Interviewer: The target is transcription elongation factor GreA: MSDEVLLTQEGYDKLEAERDELVSVKRKEVSERLKEAISYGDLSENAEYDAAKNEQAELEERIHKLETMMRNAKIINENDVKGDKVNVGLKVSVKDEDTGETMEFVIVGSTEADPFAEPAKISNDSAVGAGLLGKKKGETAEIPVPDGILHYTVEEISKL

The starting design is a 63-residue minibinder: SLEEEIERVKEELKRVRHLYRFYLGIYHPDGGKNIEEVKRIIKYLRRIVEILEKRLRELEEQQ

Predicted structure:
């Protein structure tokens, strides 16, 4: 139940494209580096071999994670997403009640997150993303974080 | 004055704490582009909060 990955169609397509690139291009490139390192030397002090092995392990982990996310994906249909509650795929304007400042977020799946995007793309599994999901305009989310509680009031919800 | 310095430190601490909590709130360990930079920012901001808290305690002890 709680292992679903909520994605827009665009988000799913980006995961698929990354997975395809890693499988079709990067995996082959890393395998060739490993074959070359093995064929020519004593491996006990071979930094190129160690680097290639580490890269291979990271690559296979990333591929596995992408495949798991795609397998568990639940695609949010924009036609079914109402703009009256915060949800994945929507832009949210909030007021920080502690500072008086306003901010905008787009709520996305964790793999789409980029807090430096404009507006910031916030994971639905982060404390802020999870705390805002389901809120309506005018509602205040109390969002516990390790050093305190954030108080964000939803001011606007809009489609991208 | 000492009172003015205490108020300046309190205001800076308030701003830094809110920024620190913001990054804690958007952080997710599985999380996408720039997660390592977010982790570095969290560590940096935690250090600044600690420094400001210490400074504030020192100033208040001078009262």
């Amino acid at each position: 139940m709680s292992d679903e990955v909520l994605l827009t169609q665009e988000g799913y397509d980006k995961l698929e494209a990354e997975r395809d690139e890693l499988v079709s291009v990067k995996r082959k490139e890393v395998s060739e580096r490993l074959k070359e390192a093995i064929s020519y030397g004593d491996l006990s002090e071979n930094a190129e071999y160690d680097a290639a092995k580490n890269e291979q392990a990271e690559l296979e982990e990333r591929i596995h994670k992408l495949e798991t996310m795609m397998r568990n994906a639940k695609i949010i249909n924009e036609n079914d997403v109402k703009g009256d509650k915060v949800n994945v795929g929507l832009k949210v304007s909030v007021k920080d009640e502690d500072t008086g400042e306003t901010m905008e977020f787009v709520i996305v799946g964790s793999t789409e997150a980029d807090p430096f995007a404009e507006p910031a793309k916030i994971s639905n599994d982060s404390a802020v993303g999870a705390g805002l999901l389901g809120k309506k305009k005018g509602e205040t989310a109390e969002i516990p974080v390790p050093d305190g509680i954030l108080h964000y009031t939803v001011e606007e919800i809009s489609k991208l | 004055s000492l009172e003015e310095e205490i108020e300046r430190v309190k205001e800076e601490l308030k701003r830094v704490r809110h920024l620190y909590r913001f990054y804690l709130g958007i952080y997710h360990p599985d999380g996408g582009k720039n997660i390592e930079e977010v982790k570095r920012i969290i560590k940096y901001l935690r250090r600044i909060v600690e420094i400001l808290e210490k400074r504030l305690r020192e100033l208040e002890e001078q009262q």

Where does it sit?

Designer: Its first helix lies against target residues including M103, A127, V128 and V145 to L150. Its loop and second helix meet the target around S110 to F116. All structures and binding effects here are computed predictions, not experimental findings.

Interviewer: Binder R17 grazes target D147, and F22 rests on target M103 and F105. What verdict would you give R17E with F22E?

Designer: Unfavourable; predicted binding goes down sharply, with no reliable pose. The added acids may repel this acidic surface.

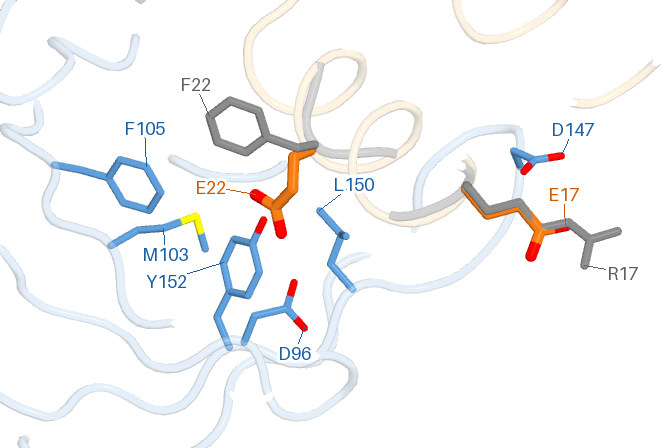
F22E and R17E overlaid on the earlier pose, with old side chains gray, new ones orange and target residues, including M103, F105 and D147, blue. Throughout, dashed lines are the polar contacts of just the one model drawn; some don't hold up in repeat predictions, and the text doesn't count them.

Interviewer: Binder G25 hydrogen-bonds through its backbone to target S126, A127 and V128, and K33 to target A113. Does G25Y with K33Y give better affinity?

Designer: No, far poorer predicted affinity, and no clear placement. Such a close backbone approach at G25 probably leaves no room for a ring.

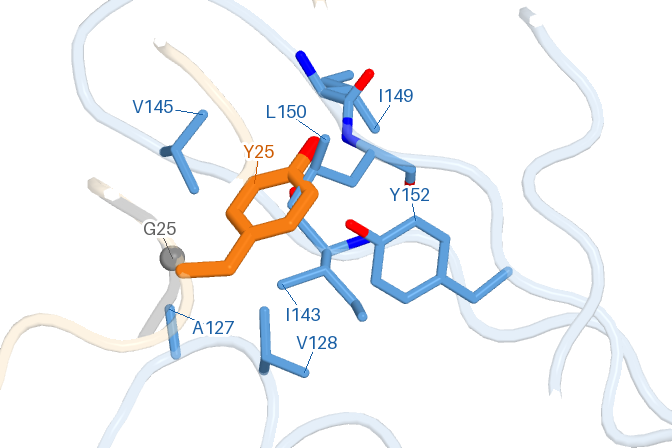
G25Y overlaid near target A127, V128 and V145.

Interviewer: Binder H18 touches target D98 and T99, while R21 lies along target V145 and L150 and salt-bridges D147. Does H18K with R21Y tighten or loosen the complex?

Designer: It greatly loosens the modelled complex. Without a dependable pose, contacts cannot explain why.

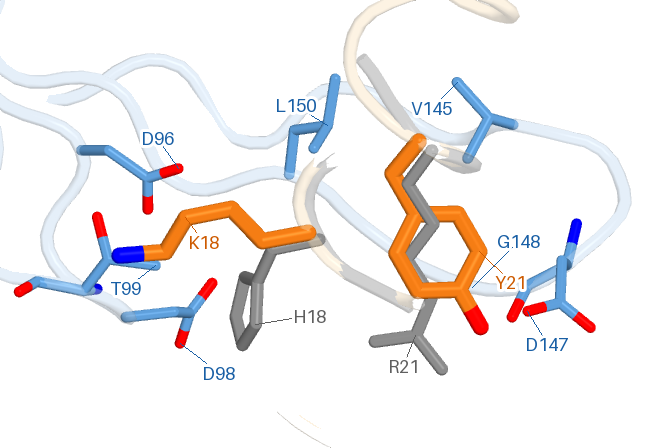
R21Y and H18K overlaid near target D98, T99 and D147.

Interviewer: What's the verdict on changing that arginine by R21N, plus H28K, where histidine touches target D125 and S126?

Designer: Unfavourable, with much weaker predicted binding. The placement is uncertain, and neither substitution can be singled out.

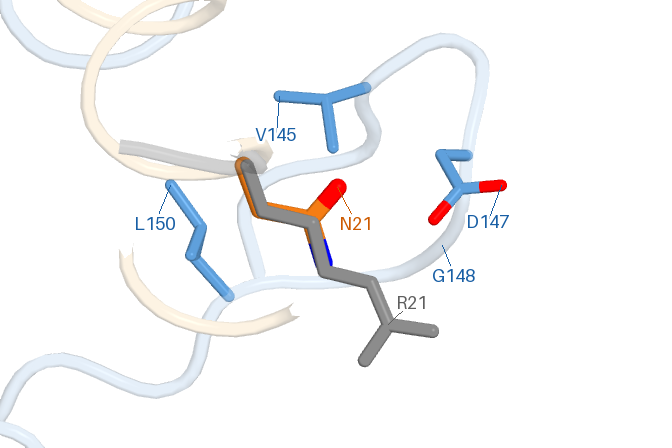
R21N overlaid near target V145, D147 and L150.

Interviewer: Binder N34 hydrogen-bonds to target D114 and touches F116. How does N34G look alongside R21Y?

Designer: Poor; predicted binding deteriorates badly, with no settled pose. Glycine may cost the loop an anchor and make it floppier.

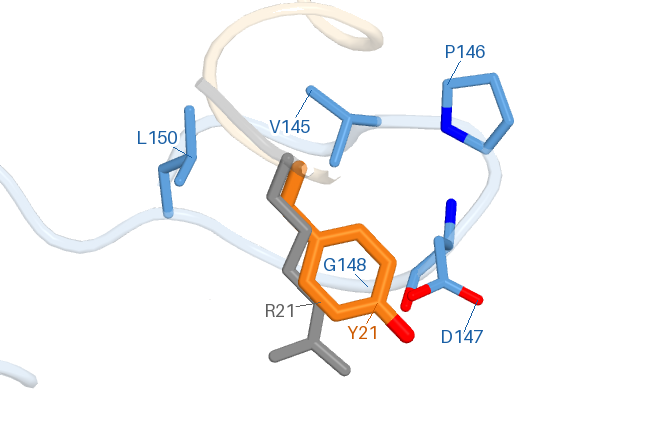
R21Y overlaid near target V145, P146 and D147.

Interviewer: Binder L24 rests on target V145 and P146. Your verdict on L24Q with H28D, beside target D125 and S126?

Designer: Favourable; predicted binding goes up, making this mutant the best design so far. Q24 keeps the packing and hydrogen-bonds to the backbone of target D147, while D28 bonds to target S110 and S123. These bonds plausibly outweigh repulsion from target D125.

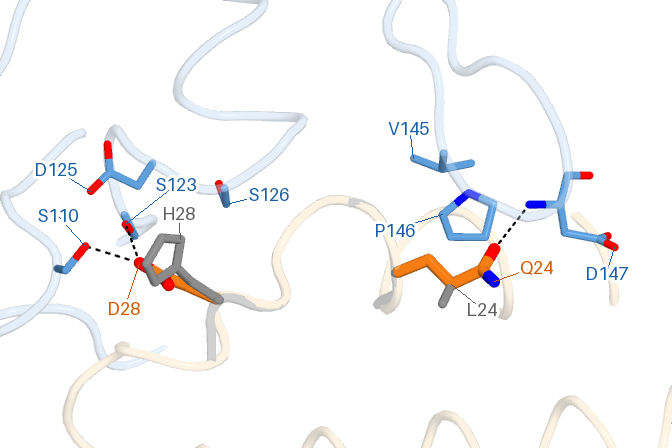
H28D and L24Q with target S110, S123 and D147.

Interviewer: Building on that, does Q24E at that backbone bond, with F22Y against target M103 and F105, give better affinity?

Designer: No, about equal predicted affinity, so neither is kept. Y22 packs as phenylalanine does, while E24 retains only target P146. The contacts don't explain why that loss is tolerated.

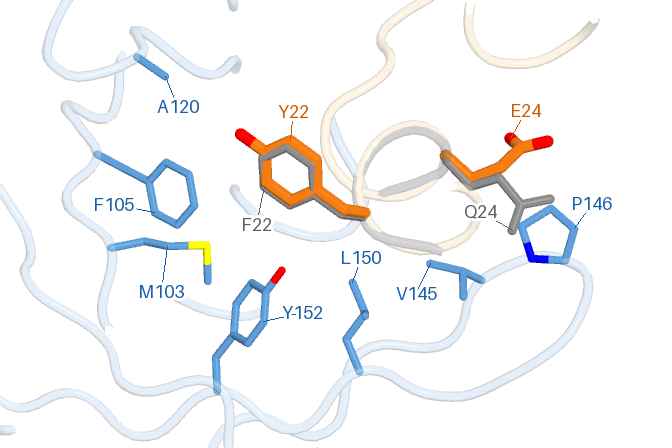
F22Y and Q24E with target M103, F105 and P146.

Interviewer: Binder R21 still pairs with target D147, and F22 covers target M103 and F105. Does R21Y with F22K tighten or loosen things?

Designer: It tightens the modelled complex, and both join Q24 and D28 in the best design so far. Y21 keeps the packing and a bond to target D147's backbone, while K22 trades packing for a salt bridge to target E101. Binder Y20 and Q24 gain hydrogen bonds to D147. Given the earlier R21Y mutants, tyrosine's value seems to depend on its neighbours.

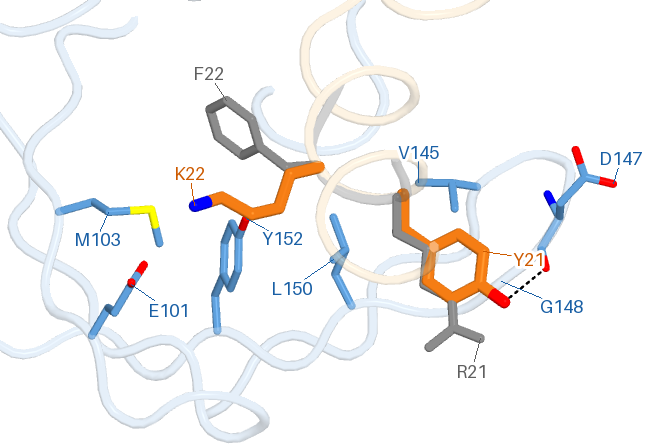
R21Y and F22K with target E101, M103 and D147.

Interviewer: Binder H18 now hydrogen-bonds to target D96, and D30 brushes target S110. What's the verdict on H18K with D30N?

Designer: Unfavourable, with weaker predicted binding. K18 salt-bridges target D98 but loses D96, and N30's backbone bonds to target R62. Histidine may fit this acidic patch better.

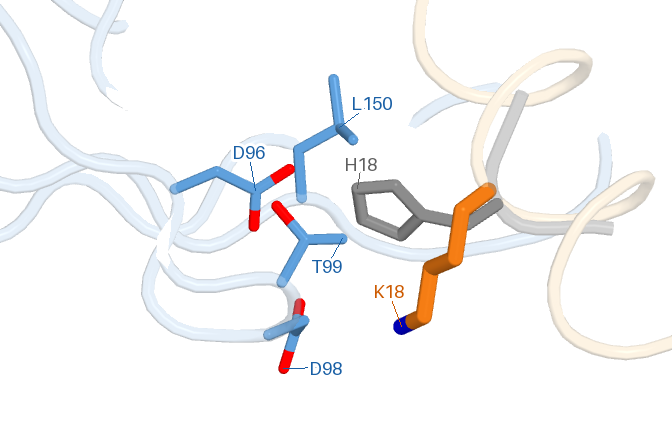
H18K with target D96, D98 and T99.

Interviewer: Binder I26 nestles against target P115 and I122, and E37 against target F116. How does I26V with E37Y look?

Designer: Poor; predicted binding deteriorates. Both keep their partners, so the cause is unclear, though valine may fill the space less well.

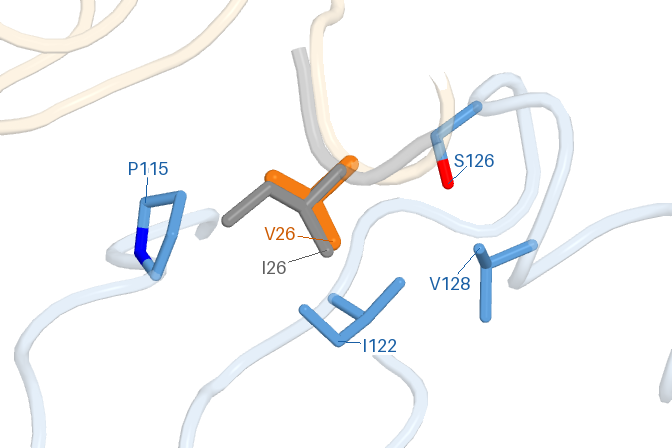
I26V with target P115, I122 and V128.

Interviewer: Your verdict on I26F in that same space, with G32A, where glycine makes a backbone bond to target S110?

Designer: Unfavourable; predicted binding goes down. F26 additionally reaches target F105 and V128, and A32 keeps its bond. But binder K22 loses target E101 and binder K33 loses target A113, suggesting that added bulk shifts the fit.

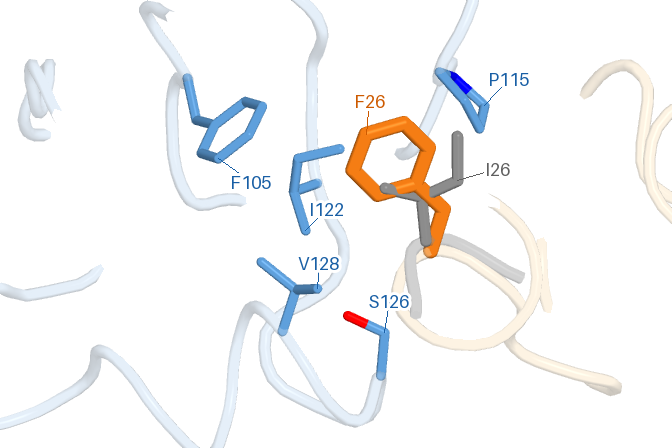
I26F with target F105, P115, I122 and V128.

Interviewer: Binder D28 bonds to target S110 and S123, and G31 skims S110. Does D28L with G31W improve affinity?

Designer: No, predicted affinity is far poorer. W31 meets target K65, M69, S110 and T111, but L28 makes little contact and binder G32 loses its bond. The new packing apparently cannot replace the loop's hydrogen bonds.

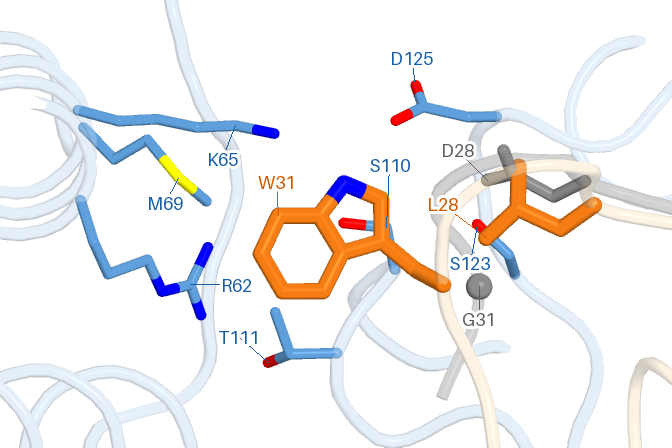
D28L and G31W with target K65, M69, S110 and S123.

Interviewer: Does D28K at those serines, with E37M against target F116, tighten or loosen the complex?

Designer: It loosens the modelled complex greatly, leaving no trustworthy pose. Lysine cannot accept hydrogen bonds as aspartate does, which may contribute.

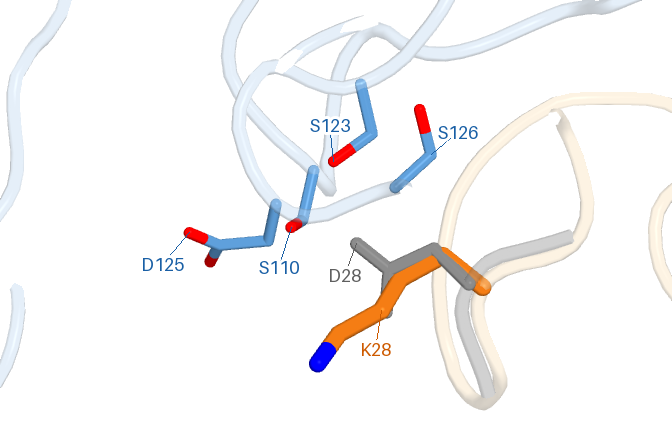
D28K overlaid near target S110, S123 and D125.

Interviewer: What's the verdict on G25R, against the backbone of target A127 and V128, with E37Y beside target F116?

Designer: Unfavourable, with far weaker predicted binding and no convincing placement. Crowding at binder position 25 is again a likely cause.

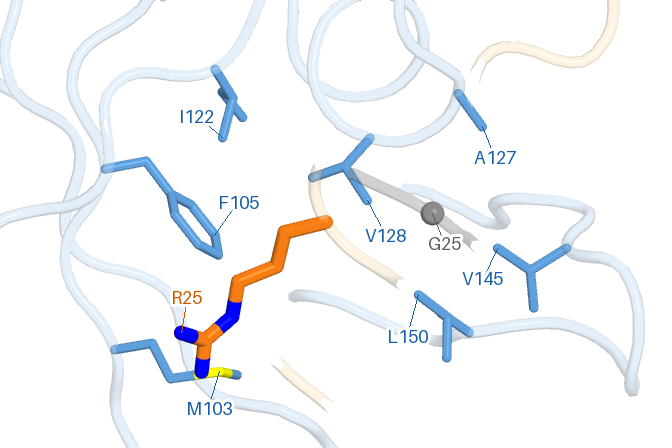
G25R with target I122, A127 and V128.

Interviewer: Binder Y21 and Q24 both hydrogen-bond to target D147. How do the reversions Y21R and Q24L look?

Designer: Poor; predicted binding deteriorates. R21 restores the salt bridge, but L24 cannot make glutamine's bonds and binder Y20 loses its own. The hydrogen-bond network around target D147 may matter more than the charge pair.

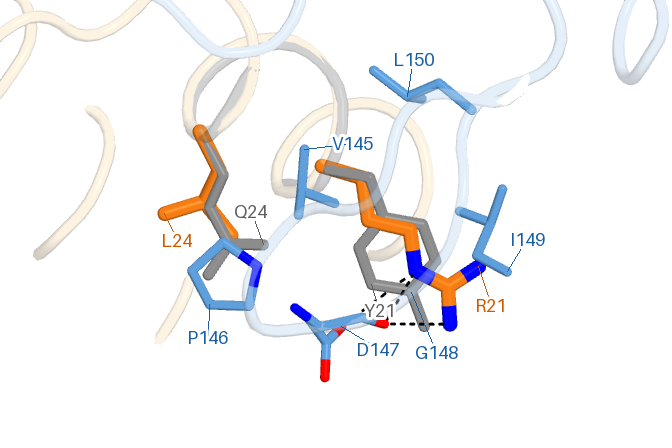
Y21R and Q24L with target V145, P146 and D147.

Interviewer: What verdict would you give Q24T in that network, with G25A beside target A127 and V128?

Designer: Unfavourable; predicted binding falls steeply. A25 keeps the backbone bonds, but T24 hardly reaches the target and binder Y20 loses target D147. Threonine may be too short, or alanine's methyl may displace the helix.

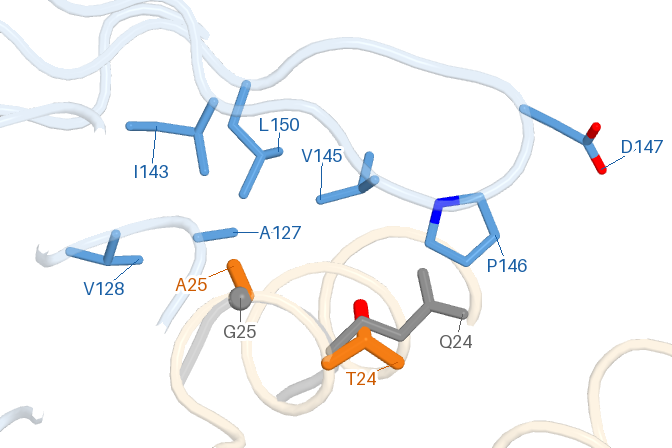
G25A and Q24T with target A127, V128 and D147.

Interviewer: Binder Y27 grazes target S126, and N34 bonds to target D114. Does Y27R with N34D give better affinity?

Designer: No, much poorer predicted affinity, without a reliable pose. D34 may repel target D114, though losing the tyrosine could also matter.

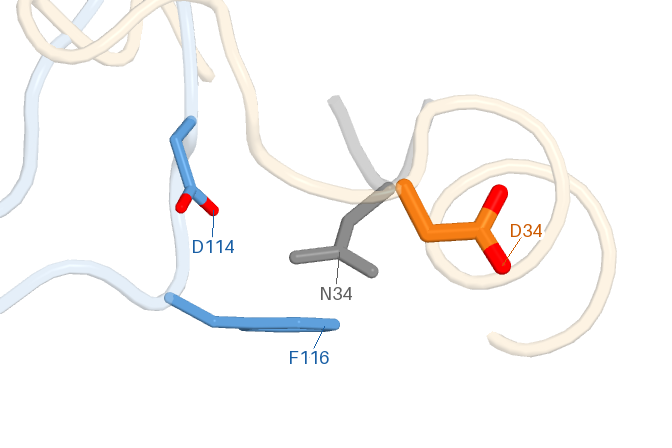
N34D overlaid near target D114 and F116.

Interviewer: Binder Y27 and D30 lightly touch target S126 and S110, respectively. Does Y27E with D30A tighten or loosen the complex?

Designer: It loosens the modelled complex severely, and no clear pose emerges. Such light contacts don't explain that; perhaps these residues shape the binder's loop.

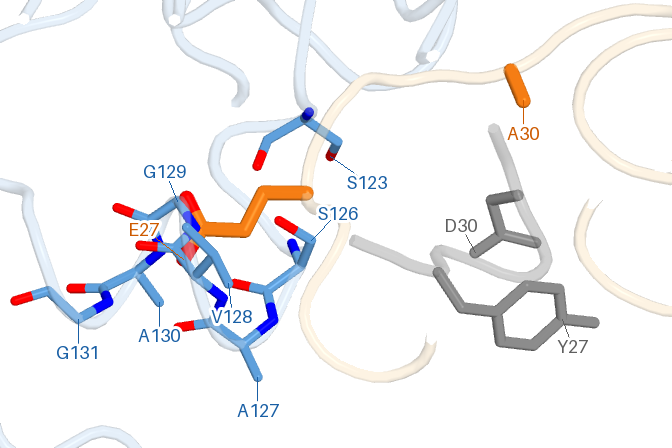
Y27E and D30A overlaid near target S123, S126 and A127.

Interviewer: What's the verdict on Q24M, where glutamine bonds to target D147, with I26T against target P115 and I122?

Designer: Unfavourable, with far weaker predicted binding and an uncertain pose. Methionine probably forfeits the hydrogen bonds, while threonine puts a hydroxyl on a hydrophobic patch.

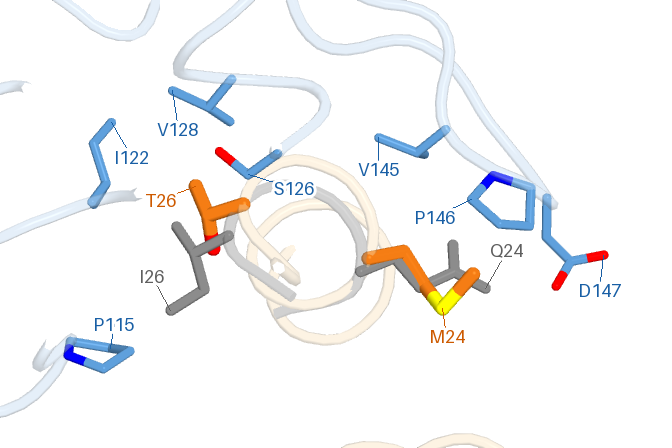
Q24M and I26T overlaid near target P115, I122 and D147.

Interviewer: Which design is best overall?

Designer: The one carrying R21Y, F22K, L24Q and H28D, with a confidently modelled interface and far better predicted binding than the start: SLEEEIERVKEELKRVRHLYYKYQGIYDPDGGKNIEEVKRIIKYLRRIVEILEKRLRELEEQQ

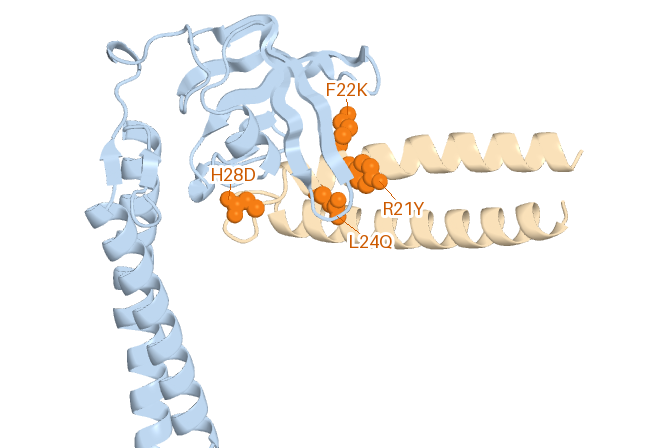
The final complex, with the target pale blue, the binder pale orange and side chains differing from the start as orange spheres.

Interviewer: What does this target want from a binder?

Designer: The predictions favour hydrogen-bonding side chains around target D147, supplied by binder Y20, Y21 and Q24, together with K22 facing target E101 and H18 beside target D96. They favour glycine at binder position 25, against the target backbone, and a medium-sized hydrophobic isoleucine at 26. In the binder's loop, they favour short polar groups: D28 for target S110 and S123, and N34 for target D114. Binder E37, V38 and I41 cover target P115 and F116.

They argue against enlarging binder G25, resizing I26, removing the hydrogen bonds at 28 or 34, or putting a charge at 27. Because the substitutions come in pairs, each single-position preference remains an inference.